Researcher: The target is an oxidoreductase molybdopterin-binding domain-containing protein from Spirochaetota, or possibly one domain of it: MYGQEYVSNSIAVHGEVATPRTFSYVELLTRPQVTVEGYVKLCGSGKVKDVPRTISGVLLRDLLDEARIWLDEHEGPNLTYVVATGKDGYKALFSWHELFNSPAGEGVIVALTKDGAPLGMDEGRLCLVSTRDERPGPRRIRYLSSVEVRRI

The starting design is a 66-residue minibinder: SEFAKQIANLSEIIRELERVLRRFIRKGAPRSLINMTRRLIAAFRAERREARREQREERRRQRRRQ

Predicted structure:
Amino acid sequence: MYGQEYVSNSIAVHGEVATPRTFSYVELLTRPQVTVEGYVKLCGSGKVKDVPRTISGVLLRDLLDEARIWLDEHEGPNLTYVVATGKDGYKALFSWHELFNSPAGEGVIVALTKDGAPLGMDEGRLCLVSTRDERPGPRRIRYLSSVEVRRI
Amino acid sequence: SEFAKQIANLSEIIRELERVLRRFIRKGAPRSLINMTRRLIAAFRAERREARREQREERRRQRRRQ
Repeated sequence: MYGQEYVSNSIAVHGEVATPRTFSYVELLTRPQVTVEGYVKLCGSGKVKDVPRTISGVLLRDLLDEARIWLDEHEGPNLTYVVATGKDGYKALFSWHELFNSPAGEGVIVALTKDGAPLGMDEGRLCLVSTRDERPGPRRIRYLSSVEVRRI
Repeated sequence: SEFAKQIANLSEIIRELERVLRRFIRKGAPRSLINMTRRLIAAFRAERREARREQREERRRQRRRQ
């Protein structure tokens, strides 16, 4: 559906951070990788048995740590959230507590490879996955290009 | 063209990965990291070869229609 202009080769981490950063695909590859084995995408009501997939990438919270979320306010963590946006305009929201104060955050990954190969053009080189969601599809961000720290 | 943009994007990533691979080898990075980087370069090169083939096919189709 989307053309080459939607492929993302970098992500911008910005907003309420002390050190806004842009991370290229290759810069992300040099960071510690988290691997999730046995990732299976269920097709609707079909009985297709997918081959388990191995996804590897960088924890989103590690990138936010590099950008240094500014929490000067007394209630900063409670009012802080992160909006991830793909080049197709699709968005997902994560609270500070989800990322830094919950098991869920251990599974929010900027995916670089699937089964040892780069992500395909239909995923856009960089894809955000929330692997510990009971249904990961809704917060999957293809063509990931922007991660913005916001405050209520 | 769409293929031209794809080829340019792939070429940039390949060049950057080749620079990183040389650094990893020079610094004695773990073998698994070096091998992964080589595999990624090979995968992007294969994708670029296919994009170049598709670009040639598109150009042939356009000439026949004219």

Where does it sit?

Modeller: Every structure and binding effect here is computed, not measured. The binder's first helix lies against the target's Gly3, Gln4 and Val26. Its second covers the target's Tyr25, Leu29 and Pro118, and forms a salt bridge with Arg125.

Researcher: The first step changes isoleucine 13 to methionine, leucine 40 to phenylalanine and glutamate 47 to aspartate. What happens?

Modeller: Predicted affinity falls, so the start remains the running best. Met13 reaches the target's Asn9, Phe40 adds the target's Tyr25 and Leu112 to leucine's contacts, and Asp47 keeps the salt bridge. Meanwhile, the binder's Glu2 loses its hold on the target's Gly3 and Gln4. No single replacement can be blamed.

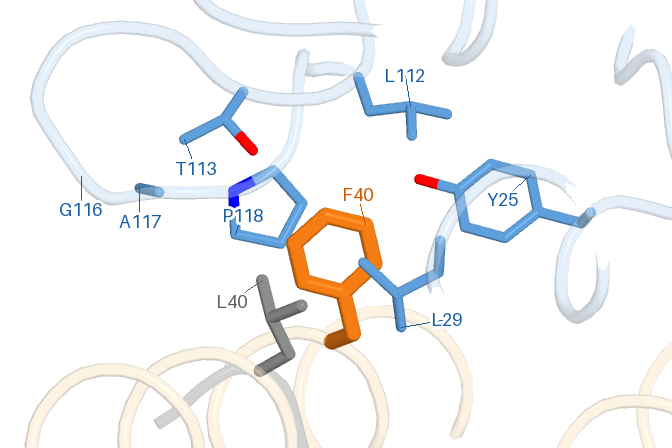
Leucine 40 to phenylalanine, with the old side chain gray, the new one orange and target residues, including Tyr25, Leu29 and Pro118, blue. Throughout, dashed lines are the polar contacts of just the one model drawn; the description keeps to bonds found in a majority of the models.

Researcher: What about glutamate 2 to tryptophan?

Modeller: That is predicted to be damaging and is dropped. The ring lies along target residues Gln4 to Val7, but glutamate's hydrogen bond to the Gln4 backbone disappears. The added bulk may suit this end of the first helix poorly.

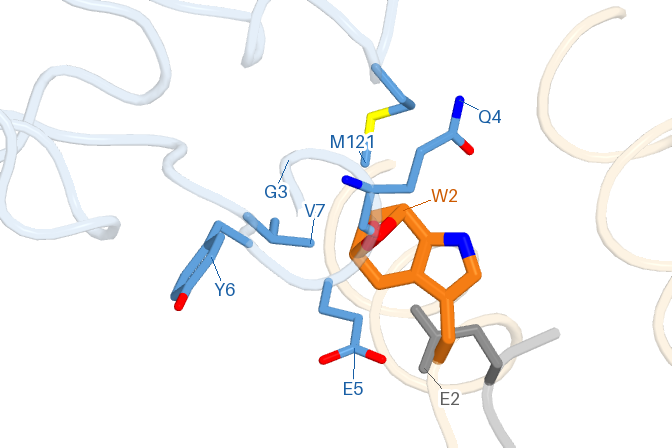
Glutamate 2 to tryptophan, with target residues Gly3 to Val7.

Researcher: And asparagine 9 to tryptophan, isoleucine 25 to valine and leucine 40 to phenylalanine together?

Modeller: This design is predicted to bind far more tightly and becomes the running best. The binder's Asn9 hardly reaches the target, whereas Trp9 rests against the target's Gln4, Val7 and Arg125 and hydrogen-bonds to its Asn9. Val25 makes no lasting contact, and Phe40 covers the target's Leu29 and Pro118 as leucine does. Trp9 is a plausible contributor, but this step cannot separate the three.

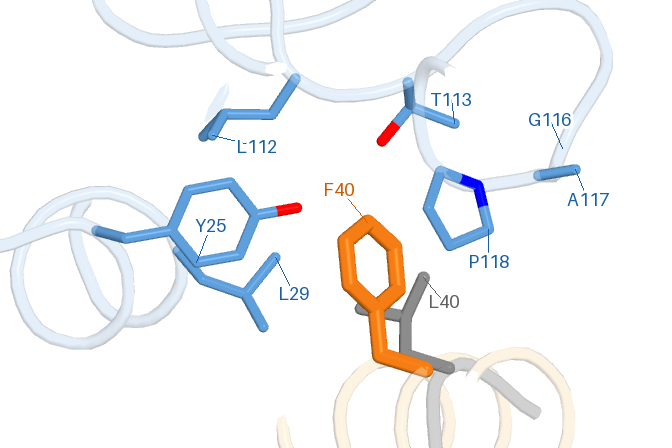
Leucine 40 to phenylalanine, with the target's Tyr25, Leu29 and Pro118.

Researcher: How about glutamate 2 to aspartate, glutamine 6 to arginine and tryptophan 9 to histidine?

Modeller: Predicted affinity falls sharply, and all three are discarded. Asp2 loses the backbone hydrogen bond, while Arg6 settles against the target's Gln4 and Met121. His9 touches the target's Val7 and Asn9 but gives up Gln4, Arg125 and tryptophan's hydrogen bond. The smaller ring is a suspect, though it does not change alone.

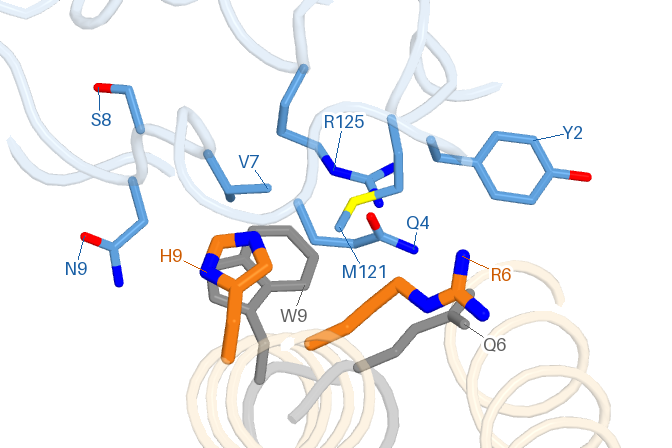
Tryptophan 9 to histidine and glutamine 6 to arginine, with the target's Gln4, Val7, Asn9, Met121 and Arg125.

Researcher: Serine 11 to threonine?

Modeller: It is predicted to be tolerated, without a gain, so serine stays. Neither side chain makes lasting contact with the target from this spot on the first helix.

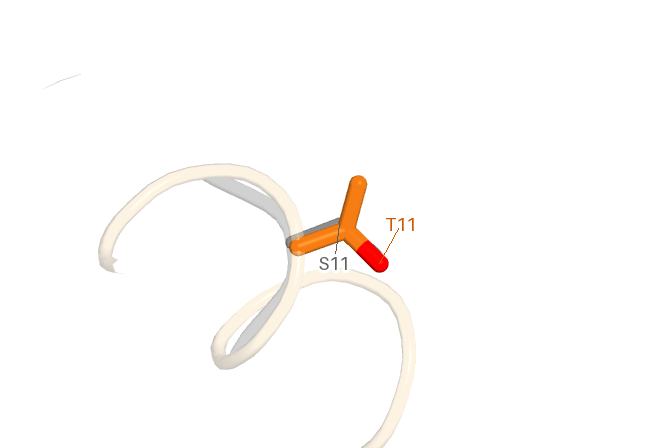
Serine 11 to threonine, with no target residue near enough to draw.

Researcher: What does tryptophan 9 to glycine do?

Modeller: The design is predicted to bind far more weakly. Glycine only grazes the target's Asn9, and the binder's Lys5 and Ile13 lose contacts too. This lone replacement supports keeping the ring, although glycine may also loosen the helix.

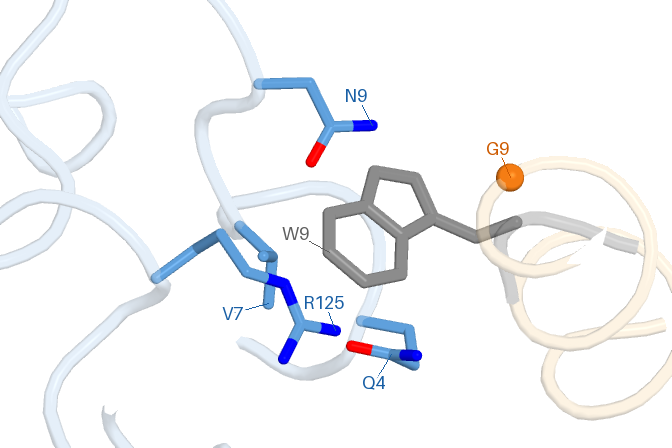
Tryptophan 9 to glycine, with the target's Gln4, Val7, Asn9 and Arg125.

Researcher: On the second helix, phenylalanine 40 to valine?

Modeller: Predicted affinity falls, so Phe40 stays. Valine touches the same target residues, Leu29 and Pro118, but probably buries less of their nonpolar surface. Its branched shape is also less suited to a helix.

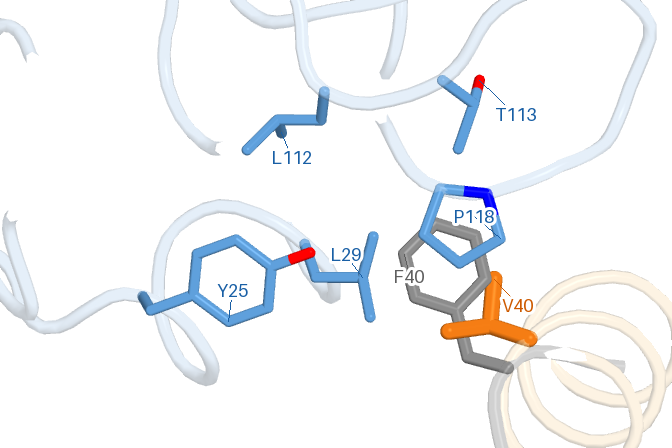
Phenylalanine 40 to valine, with the target's Tyr25, Leu29 and Pro118.

Researcher: Lysine 5 to serine?

Modeller: Predicted affinity is about the same, and lysine is retained. Both lie against the target's Gln4, which suggests this contact needs neither length nor positive charge.

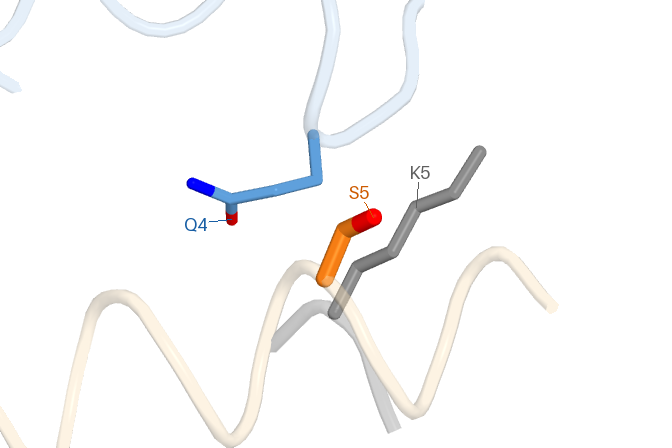
Lysine 5 to serine, with the target's Gln4.

Researcher: And tryptophan 9 to serine?

Modeller: It is predicted to be very damaging and is set aside. Serine merely brushes the target's Gln4, Asn9 and Arg125, and the binder's Ile13 slips off the target's Tyr25 and Val26. As with glycine, the likely problem is the missing broad ring, for which a hydroxyl is no substitute.

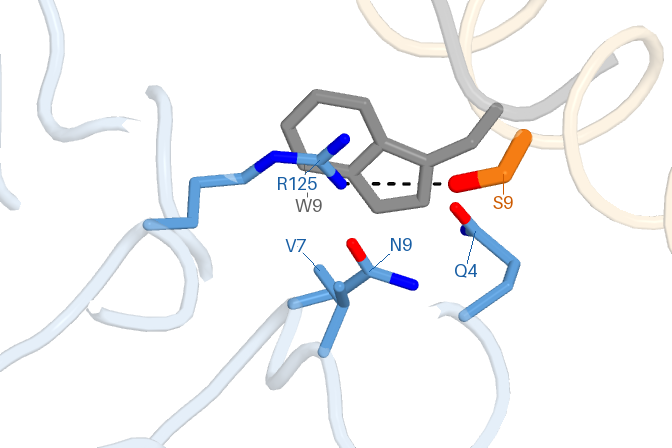
Tryptophan 9 to serine, with the target's Gln4, Val7, Asn9 and Arg125.

Researcher: Further along the first helix, leucine 17 to phenylalanine?

Modeller: The design is predicted to bind more weakly, so leucine remains. The ring keeps the target's Val26 and adds Leu29, but the binder's Ile13 loses Val26. A larger side chain may disturb the fit of its neighbours.

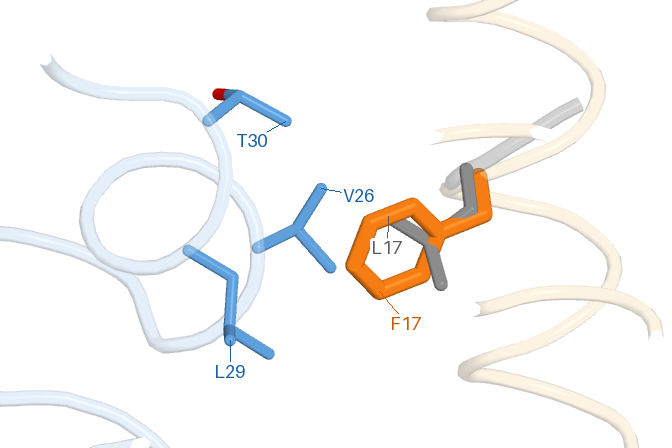
Leucine 17 to phenylalanine, with the target's Val26, Leu29 and Thr30.

Researcher: Methionine 36 to phenylalanine, on the second helix?

Modeller: This replacement is predicted to be tolerated, and the running best is unchanged. Methionine touches the target's Leu29, and the ring extends to Gln33 and Thr113 as well. There seems to be room here, but little reward for more hydrophobic bulk.

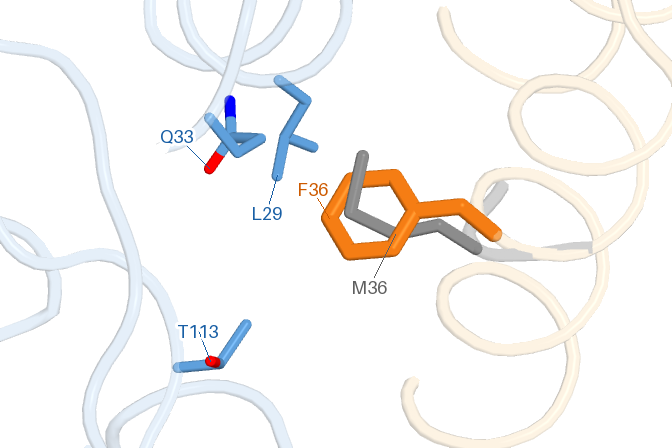
Methionine 36 to phenylalanine, with the target's Leu29, Gln33 and Thr113.

Researcher: What about glutamate 2 to aspartate on its own?

Modeller: Predicted affinity holds steady, and Glu2 stays. Aspartate loses the target's Gly3 and the hydrogen bond to Gln4, while remaining near the like-charged Glu5. That bond therefore looks dispensable, and aspartate alone does not account for the large fall seen with Arg6 and His9.

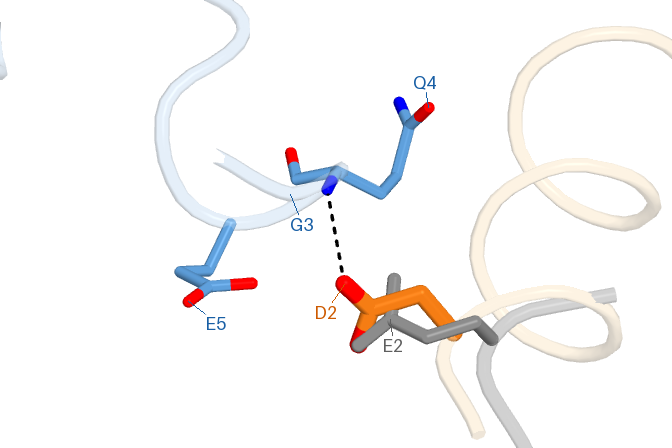
Glutamate 2 to aspartate, with the target's Gly3, Gln4 and Glu5.

Researcher: Next come glutamate 2 to leucine, leucine 10 to lysine and glutamate 16 to leucine.

Modeller: Together they are predicted to be very damaging, and none is kept. Leu2 scarcely meets the target, Leu16 keeps glutamate's contact with the target's Val26, and Lys10 brings a positive charge near the target's Arg125. The binder's Trp9 also loses the target's Gln4. Repulsion could contribute, but no replacement is isolated.

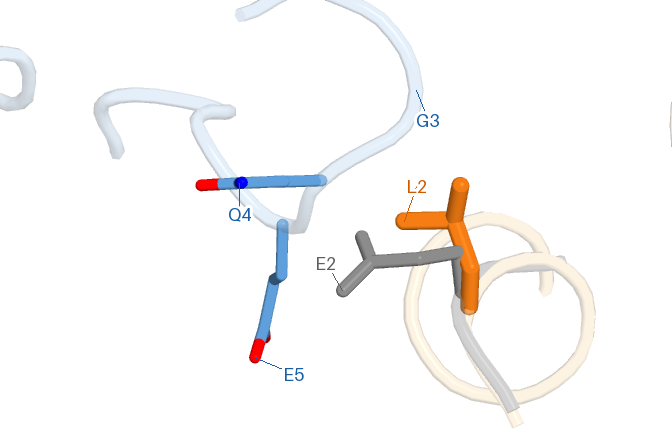
Glutamate 2 to leucine, with the old binder laid onto the new pose beside the target's Gly3, Gln4 and Glu5.

Researcher: Leucine 17 to tryptophan?

Modeller: Predicted affinity falls steeply, so Leu17 stays. There is no reliable model of this complex from which to read contacts. Crowding near the target's Val26 would fit the phenylalanine result, but that is an inference.

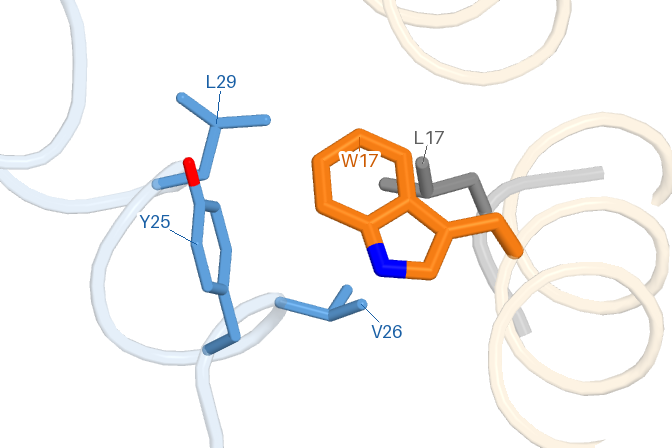
Leucine 17 to tryptophan in an uncertain pose, with the target's Tyr25, Val26 and Leu29.

Researcher: And glutamate 16 to glutamine?

Modeller: The design is predicted to bind more tightly and becomes the running best. Both side chains rest on the target's Val26, and the binder's Leu17 now reaches the target's Leu29 too. A neutral amide is probably easier than a charge to place against nonpolar valine.

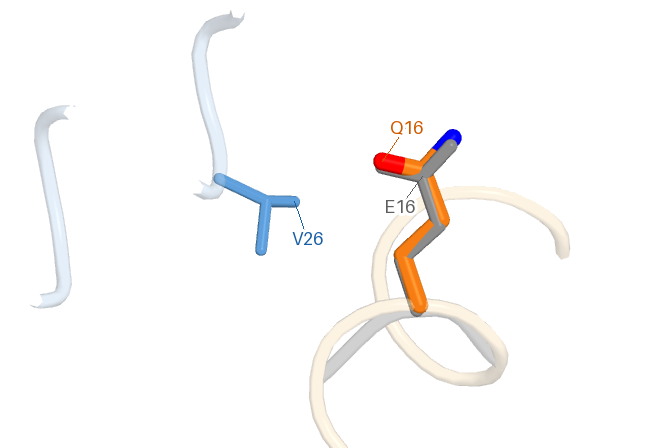
Glutamate 16 to glutamine, with the target's Val26.

Researcher: With Gln16 in place, how does leucine 17 to phenylalanine fare?

Modeller: It is predicted to bind far more weakly and is dropped. Leucine already covers the target's Val26 and Leu29, so the ring gains no partner. The binder's Ile13 and Val20 lose the target's Val26 and Thr30, respectively, again suggesting too much bulk.

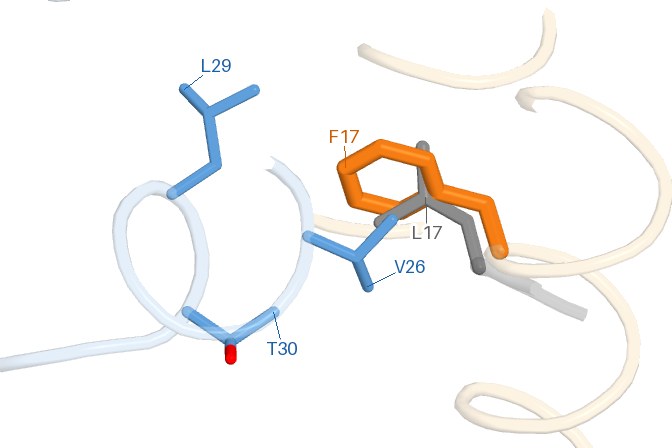
Leucine 17 to phenylalanine, with the target's Val26, Leu29 and Thr30.

Researcher: Isoleucine 13 to serine?

Modeller: Predicted affinity falls a long way, and Ile13 is kept. Isoleucine lies against the target's Tyr25 and Val26, while serine makes no lasting contact. The binder's Leu17 and Phe44 also lose the target's Leu29. A small polar residue seems to leave a gap in the hydrophobic centre.

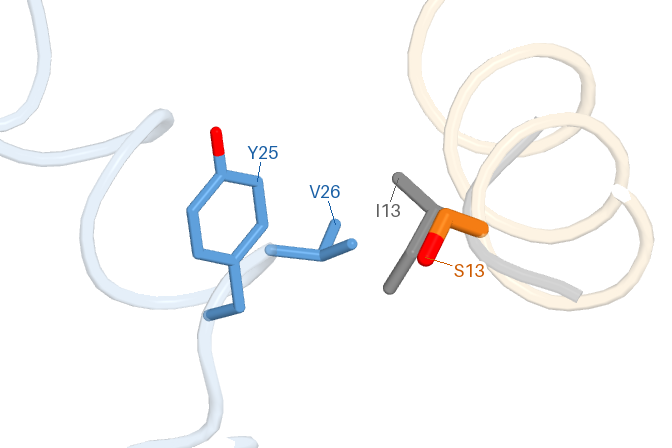
Isoleucine 13 to serine, with the target's Tyr25 and Val26.

Researcher: Methionine 36 to glutamine?

Modeller: That is predicted to be advantageous and gives a new running best. Methionine here leans on the target's Thr30. Glutamine instead hydrogen-bonds to the backbone of the target's Leu29 and Arg31 and touches Gln33, while the binder's Leu33 gains the target's Arg31 and Pro32. The amide probably satisfies backbone groups that methionine and phenylalanine cannot.

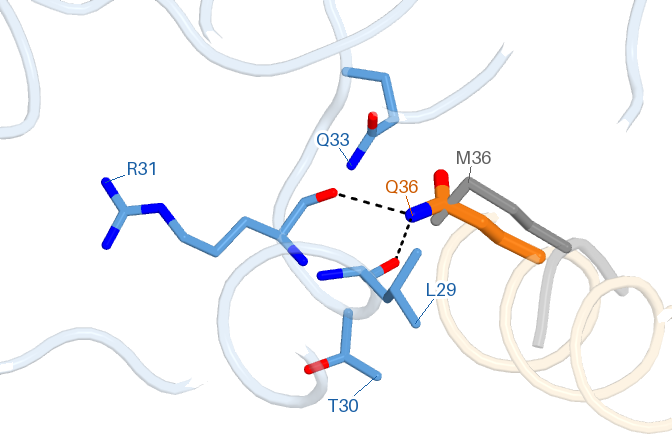
Methionine 36 to glutamine, with the target's Leu29, Thr30, Arg31 and Gln33.

Researcher: And glutamate 2 to arginine?

Modeller: Predicted affinity barely moves, so Glu2 remains. Arginine removes the like-charge pairing with the target's Glu5 but makes no lasting contact. Charge seems to matter little here.

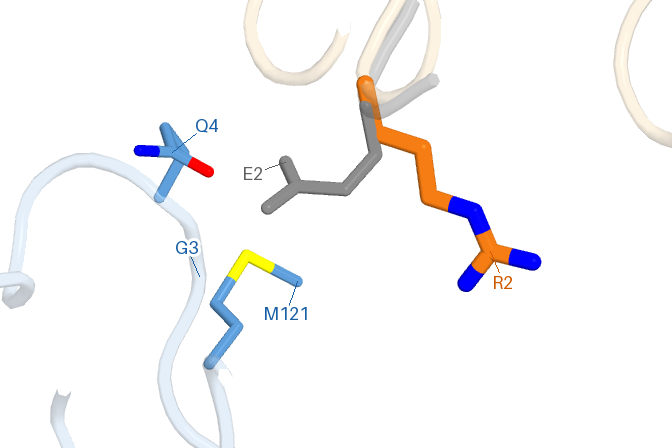
Glutamate 2 to arginine, with the target's Gly3, Gln4 and Met121.

Researcher: Which design is best overall?

Modeller: The one carrying Trp9, Gln16, Val25, Gln36 and Phe40. It is predicted to bind far more tightly than the start, with a confidently modelled interface: SEFAKQIAWLSEIIRQLERVLRRFVRKGAPRSLINQTRRFIAAFRAERREARREQREERRRQRRRQ

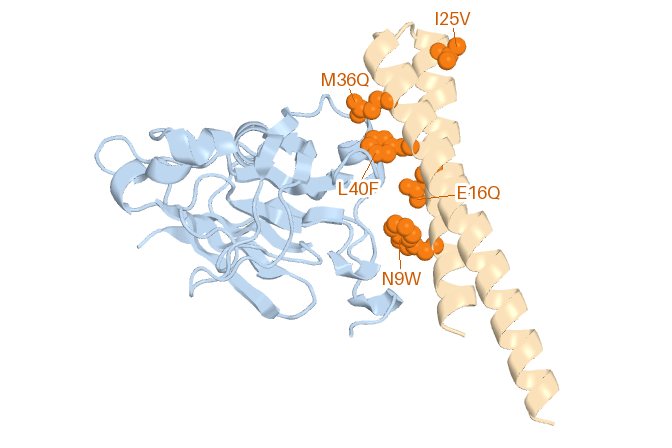
The final complex, with the target pale blue, the binder pale orange and side chains that differ from the start as orange spheres.

Researcher: What does this target want from a binder?

Modeller: The predictions favor tryptophan at binder position 9, spanning the target's Gln4, Val7, Tyr25 and Arg125 and hydrogen-bonding to its Asn9. Over the target's Tyr25, Val26 and Leu29, they favor the medium-sized hydrophobic Ile13 and Leu17, with phenylalanine rather than valine at 40 against Leu29 and Pro118. Neutral amides suit position 16, beside the target's Val26, and position 36, beside its backbone. The binder's Phe44 and the salt bridge from Glu47 to the target's Arg125 persist, though neither is tested alone.

Positions 5 and 11 accept the replacements tried, and position 2 accepts either charge. The predictions argue against small residues at 9, 13 and 40, aromatic rings at 17, tryptophan at 2 and, less certainly, a positive charge at 10.